Mutating a minibinder against a CATRA-associated small protein domain

The surface that the binder covered was a stretch of helices and an adjoining loop, with nonpolar side chains set among charged ones. It belonged to a CATRA-Associated Small Protein domain-containing protein from Micromonosporaceae, and the sequence used may be just one domain of that protein. The structures and binding effects described here were all predicted by computation, and none was measured.

Target sequence: MDLPGSWDYETVQDAVDVLQDLVLWEMSTQRWEHVAAILGRIDAALGARDADELRQAVAELEISGPVRILRIGGKTVTGVPQPVLDLRNTLVHKLTPERRNAPEDDRGRQQPR

Starting binder, 63 residues: QKYVLFYLNGEPFIVSEDAFKELMKRYNRAKKLGLSPEQFKKLYQKFVKYLKEDQEYELKLNQ

Two binder helices lay across the target's Ala59, Ile63 and Val67, with salt bridges to nearby residues such as Arg31, Glu60 and Glu62. Each mutant was made from the running best, initially this design, and compared with it. All mutations were in the binder.

F47K replaced Phe47, which lay in the second helix against the target's Ile63. Predicted binding was reduced. The lysine still touched Ile63 and hydrogen-bonded to its backbone, but the binder's Tyr50 lost contact with Ile63 and its Leu23 with Val67. A flexible, charged chain probably supported this nonpolar cluster less well than the ring had.

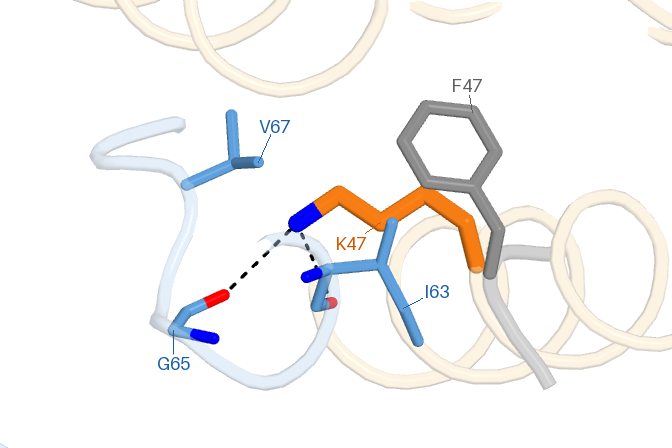
F47K beside the target's Ile63, Gly65 and Val67, with the old side chain in gray, the new one in orange and target residues in blue. Here and below, any dashes link polar atoms that lie close in one sampled model; the text goes by what most predictions agree on, which may be fewer bonds.

A19Y put a large ring in place of Ala19, a first-helix residue that only grazed the target's Val67. Computed binding went down. The mutant could not be placed reliably, so its contacts were unknown, though there may have been too little room for tyrosine beside the target's loop.

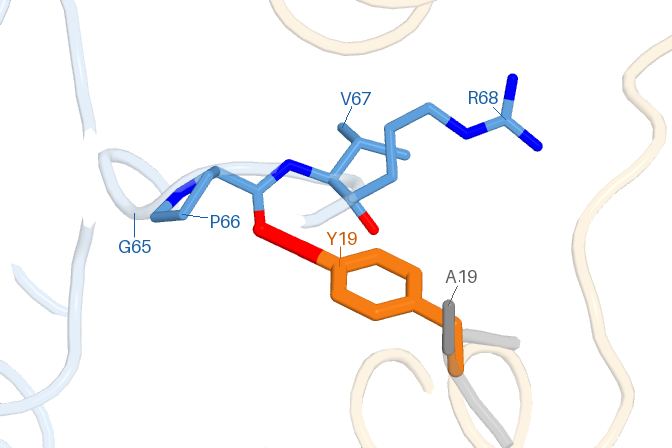
A19Y near the target's Gly65, Pro66, Val67 and Arg68.

In the second helix, Y57E changed a tyrosine that just reached the target's Thr76. Predicted binding was unchanged, and the mutation was not kept. The glutamate found no lasting partner, which suggested that the ring had contributed little.

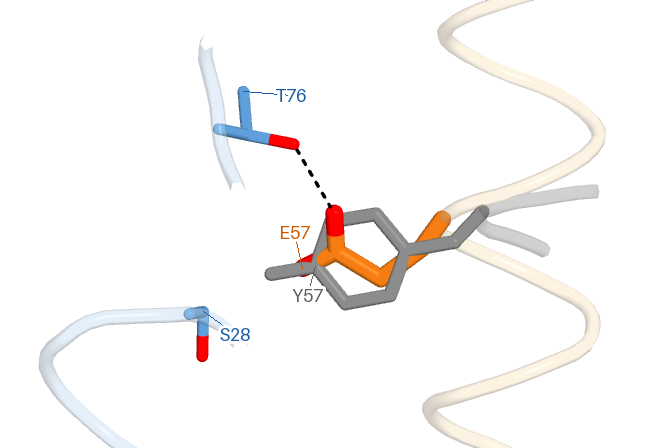
Y57E with the target's Ser28 and Thr76.

R26S shortened Arg26 of the first helix, which rested on the target's Glu62 and Gly65 and hydrogen-bonded to the backbone of Gly65 and Pro66. Predicted affinity was far lower, and the mutant's position on the target was uncertain. Serine presumably lacked the reach to replace arginine as a donor to those backbone carbonyls.

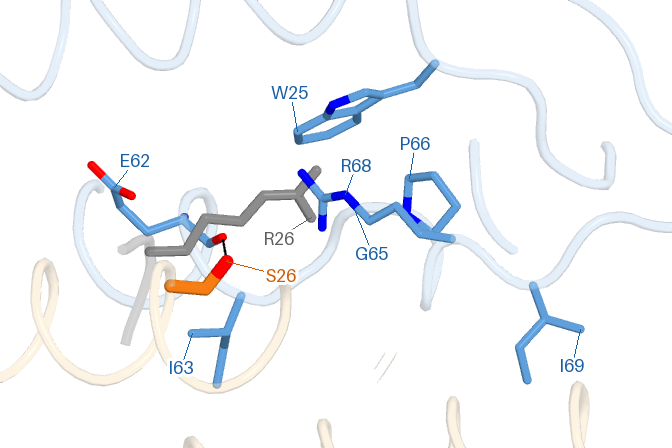
R26S amid target residues including Trp25, Glu62, Gly65 and Pro66.

S16P altered Ser16, in the binder's second strand, which had no regular contact with the target. The mutation was predicted to boost binding, and this mutant became the running best. Proline also stayed clear of the target, although the binder's Tyr57 now lay against Lys75. Proline restricts the backbone and might have steadied the approach to the first helix, but the contacts did not settle the cause.

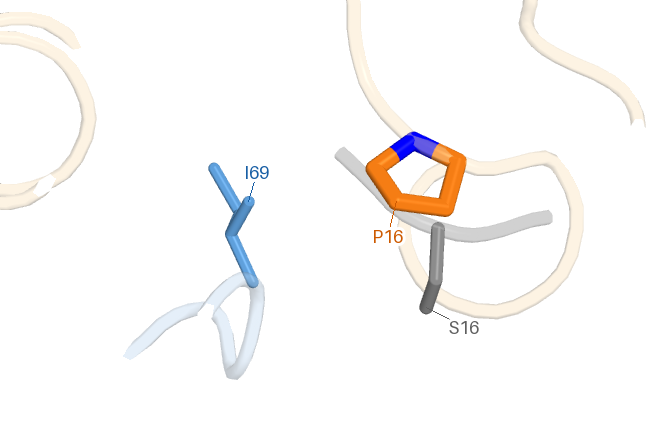
S16P with the target's Ile69.

E22M removed the charge of Glu22 in the first helix. This residue had been near the target's Asp21 in the starting design but had no consistent partner in the running best. Predicted affinity was lower. Methionine gained no dependable contact either, so the interface offered no explanation.

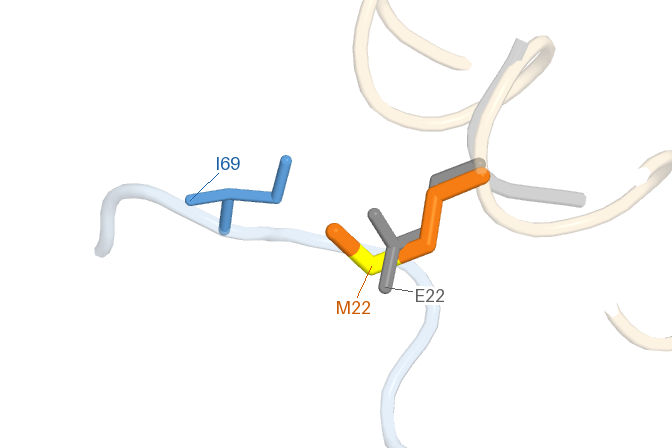
E22M with the target's Ile69.

R26D reversed the charge of Arg26, which still touched the target's Gly65 and hydrogen-bonded to the backbone there and at Pro66. Computed binding fell sharply, and no trustworthy pose emerged. Like serine, aspartate was probably too short. It also could not donate those hydrogen bonds, and may have been repelled by the target's Glu62.

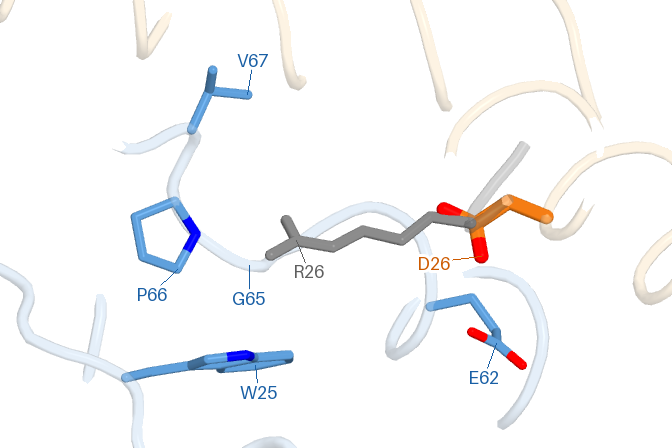
R26D laid onto the earlier design's pose, near the target's Trp25, Glu62, Gly65 and Pro66.

A30V enlarged Ala30, which sat in the first helix against the target's Ala59 and Glu62. Predicted binding stayed about level, so alanine was retained. Valine touched the same residues. Elsewhere, the binder's Leu51 gained contact with Val67, while its Leu33 left Val58 and its Glu53 lost a salt bridge to Arg31. The extra bulk seemed to be accommodated without benefit.

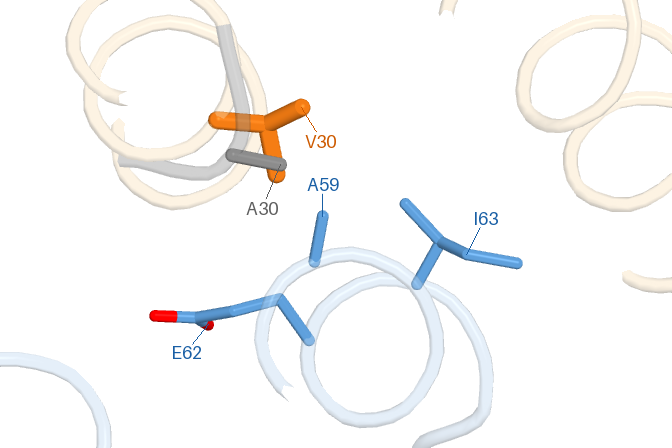
A30V facing the target's Ala59, Glu62 and Ile63.

Y57E was tried again, now that Tyr57 leaned on the target's Lys75. Computed binding hardly moved, and tyrosine stayed. Despite its opposite charge, the glutamate only brushed Lys75, while the binder's Lys25 gained a salt bridge to Asp21. Position 57 appeared to be peripheral in both backgrounds.

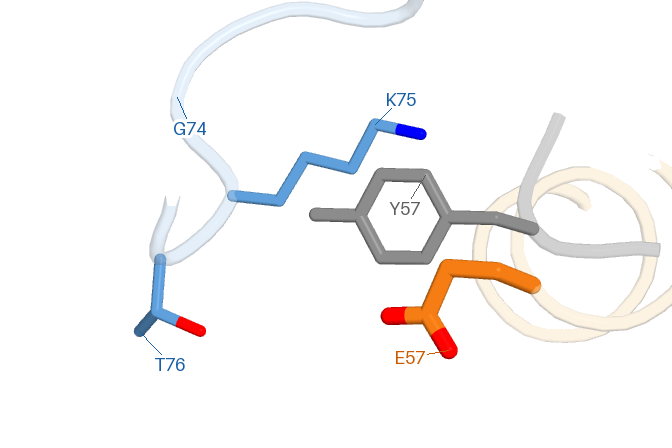
Y57E by the target's Gly74, Lys75 and Thr76.

L23Q swapped Leu23, a first-helix residue in contact with the target's Val67, for a polar one of similar size. It was predicted to destabilize the complex severely. Glutamine still reached Val67, and the binder's Leu35 lost contact with Arg55, a modest change for so large an effect. Burying an amide without hydrogen-bond partners may have been costly, either at the interface or within the binder.

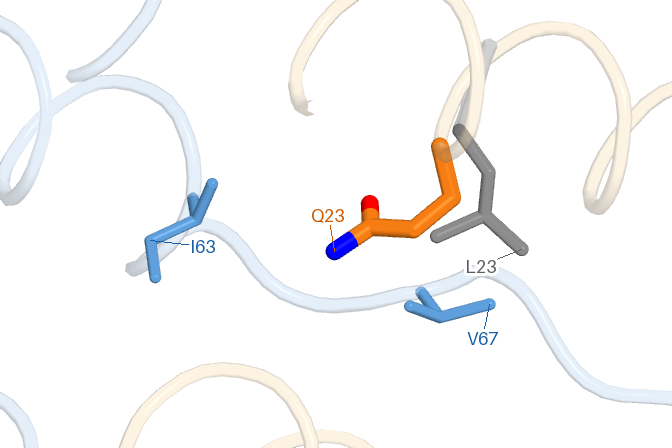
L23Q next to the target's Ile63 and Val67.

L43M exchanged Leu43 of the second helix, which nestled against the target's Ala59, Glu60 and Ile63. The change was predicted to diminish binding. Methionine kept Ala59 and Ile63 but lost Glu60, and the binder's Tyr57 picked up Ile72. Branched leucine probably filled this spot better than a slimmer, more flexible chain.

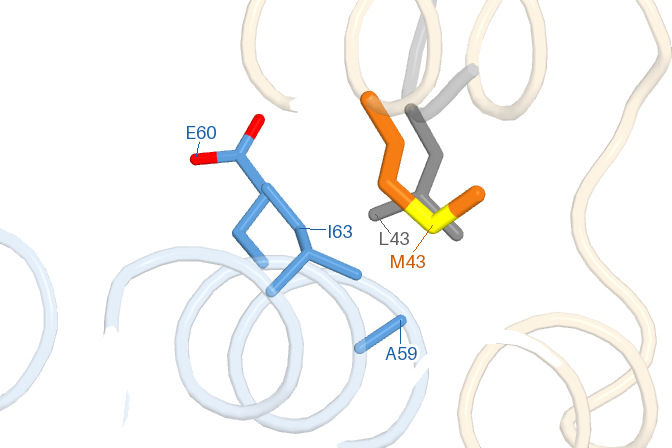
L43M against the target's Ala59, Glu60 and Ile63.

L43G removed the same leucine side chain altogether, and with it the packing on the target's Ala59, Glu60 and Ile63. Predicted binding was greatly reduced. The binding geometry was left in doubt, but glycine would be expected to leave a cavity and loosen the helix. Along with methionine, it suggested that both the bulk and the shape of leucine mattered.

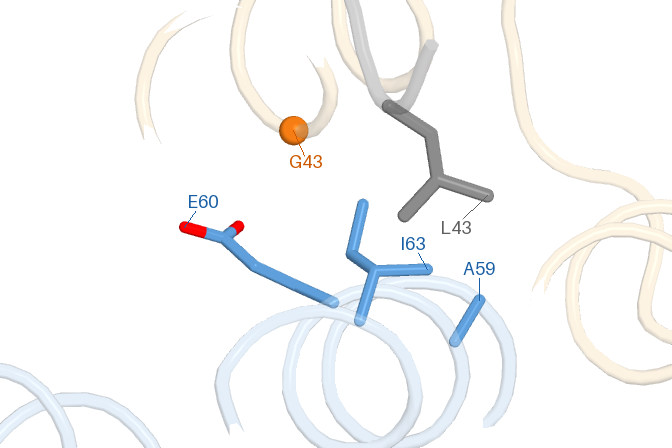
L43G with the target's Ala59, Glu60 and Ile63.

A19G took the methyl group from Ala19, which lightly touched the target's Val67 and Arg68. Predicted affinity was much higher, and the mutation joined S16P in the running best. Glycine itself made only the same faint contacts. However, the binder's Val15 now met Val67, and its Arg26 gained packing on Trp25 and a hydrogen bond to the backbone of Glu62. Removing the methyl probably let the binder settle more snugly on the loop, consistent with the loss seen for tyrosine here.

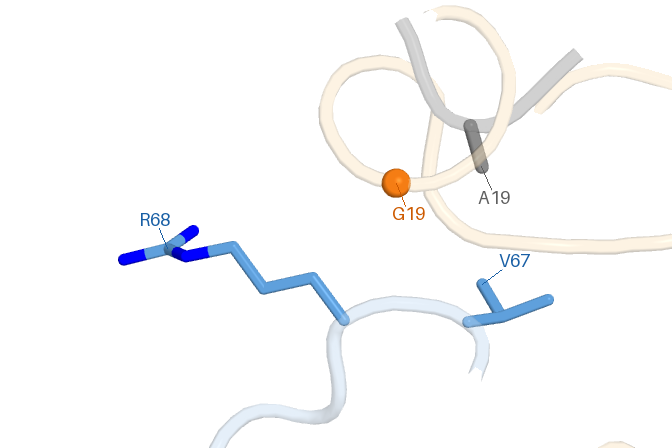
A19G beside the target's Val67 and Arg68.

E58M changed Glu58 in the second helix. It had formed a salt bridge with the target's Arg68 at the start, but by now only skimmed Ile69 and Leu70. Predicted binding was improved, and this mutant became the running best. Methionine held no persistent contact. The binder's Asp54 shifted its packing from Ile69 to Pro66, and its Arg26 lost the hydrogen bond to Gly65. Removing an unpaired charge near nonpolar residues may have helped, though the contacts gave no clear reason.

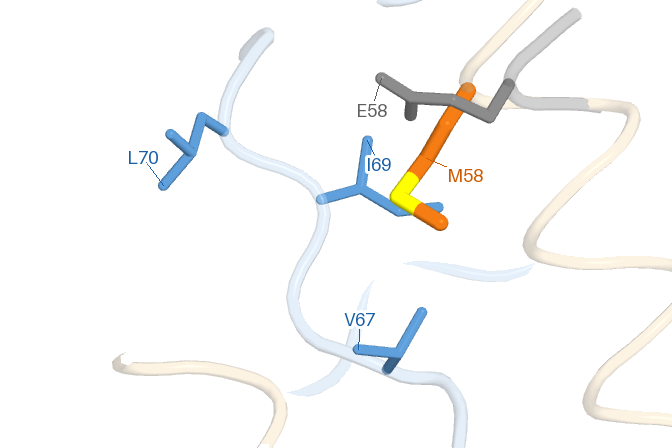
E58M near the target's Val67, Ile69 and Leu70.

F47W offered a larger ring in place of Phe47, still seated on the target's Ile63. Computed binding went down. Tryptophan also touched Ile63, but the binder's Arg26 lost its hydrogen bond to the Glu62 backbone and its Asp54 no longer rested on Val67. The larger ring may have displaced its neighbors. With the lysine result, this suggested a need for a nonpolar group of about phenylalanine's size.

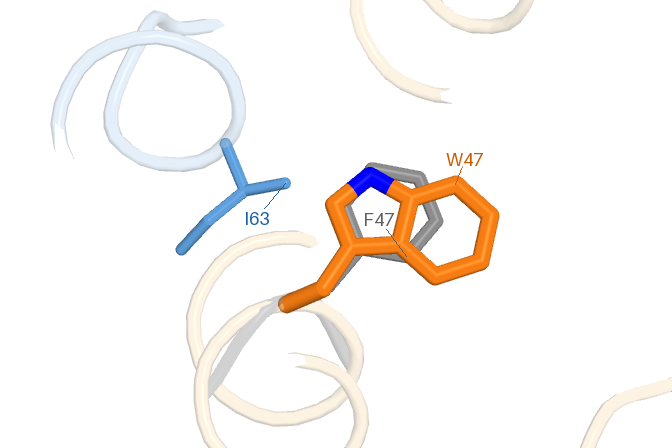
F47W against the target's Ile63.

A30V was then tested in the new background, where Ala30 still touched the target's Ala59 and Glu62. This time predicted binding was reduced. Valine preserved those contacts, but the binder's Arg26 lost Trp25 and Glu62 and returned to the Gly65 backbone. Gains by its Lys25 with Asp21 and its Arg29 with Asp17 apparently did not compensate. Bulk that had been tolerated earlier probably disturbed the arrangement Arg26 had adopted after A19G.

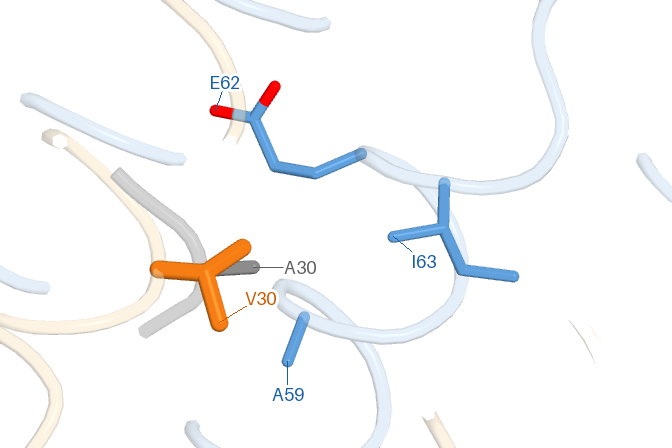
A30V with the target's Ala59, Glu62 and Ile63.

The best design overall was S16P/A19G/E58M, with much higher predicted affinity than the start and a confidently modelled interface.

Final sequence: QKYVLFYLNGEPFIVPEDGFKELMKRYNRAKKLGLSPEQFKKLYQKFVKYLKEDQEYMLKLNQ

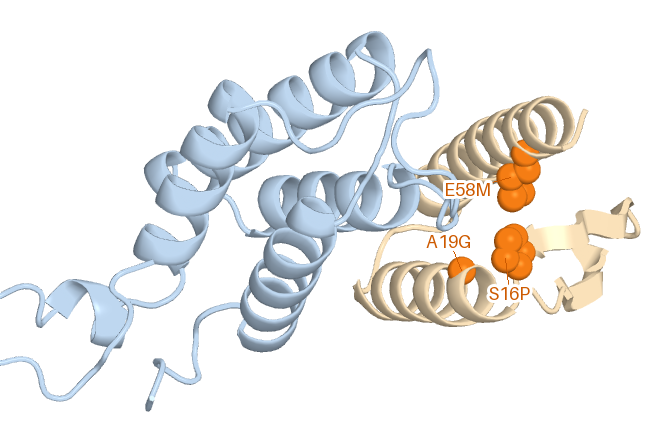
The final complex, with the target in pale blue, the binder in pale orange and the side chains that differ from the start as orange spheres.

For this target, the predictions favored closely fitted nonpolar side chains over Ala59 and Ile63, namely leucine at binder position 43 and phenylalanine at 47. They also favored leucine over glutamine at 23, although its direct contact was absent from the final model. Position 26 called for arginine, long enough to hydrogen-bond to the target's backbone around Glu62 and Pro66. Small residues were preferred where space seemed tight, with glycine at 19 and alanine at 30. Proline at 16, glutamate at 22 and methionine at 58 were favored without any steady packing of their own on the target.

Other binder residues completed the modelled interface but were never mutated. Leu33, Leu35 and Tyr50 supplied packing, while Arg29 paired with the target's Asp21 and Glu62, Lys46 with Glu60, and Glu53 and Asp54 with Arg31. Position 57 accepted tyrosine or glutamate. The predictions argued against short or acidic residues at 26, polar ones at 23 or 47, glycine or methionine at 43, and added bulk at 19, 30 or 47.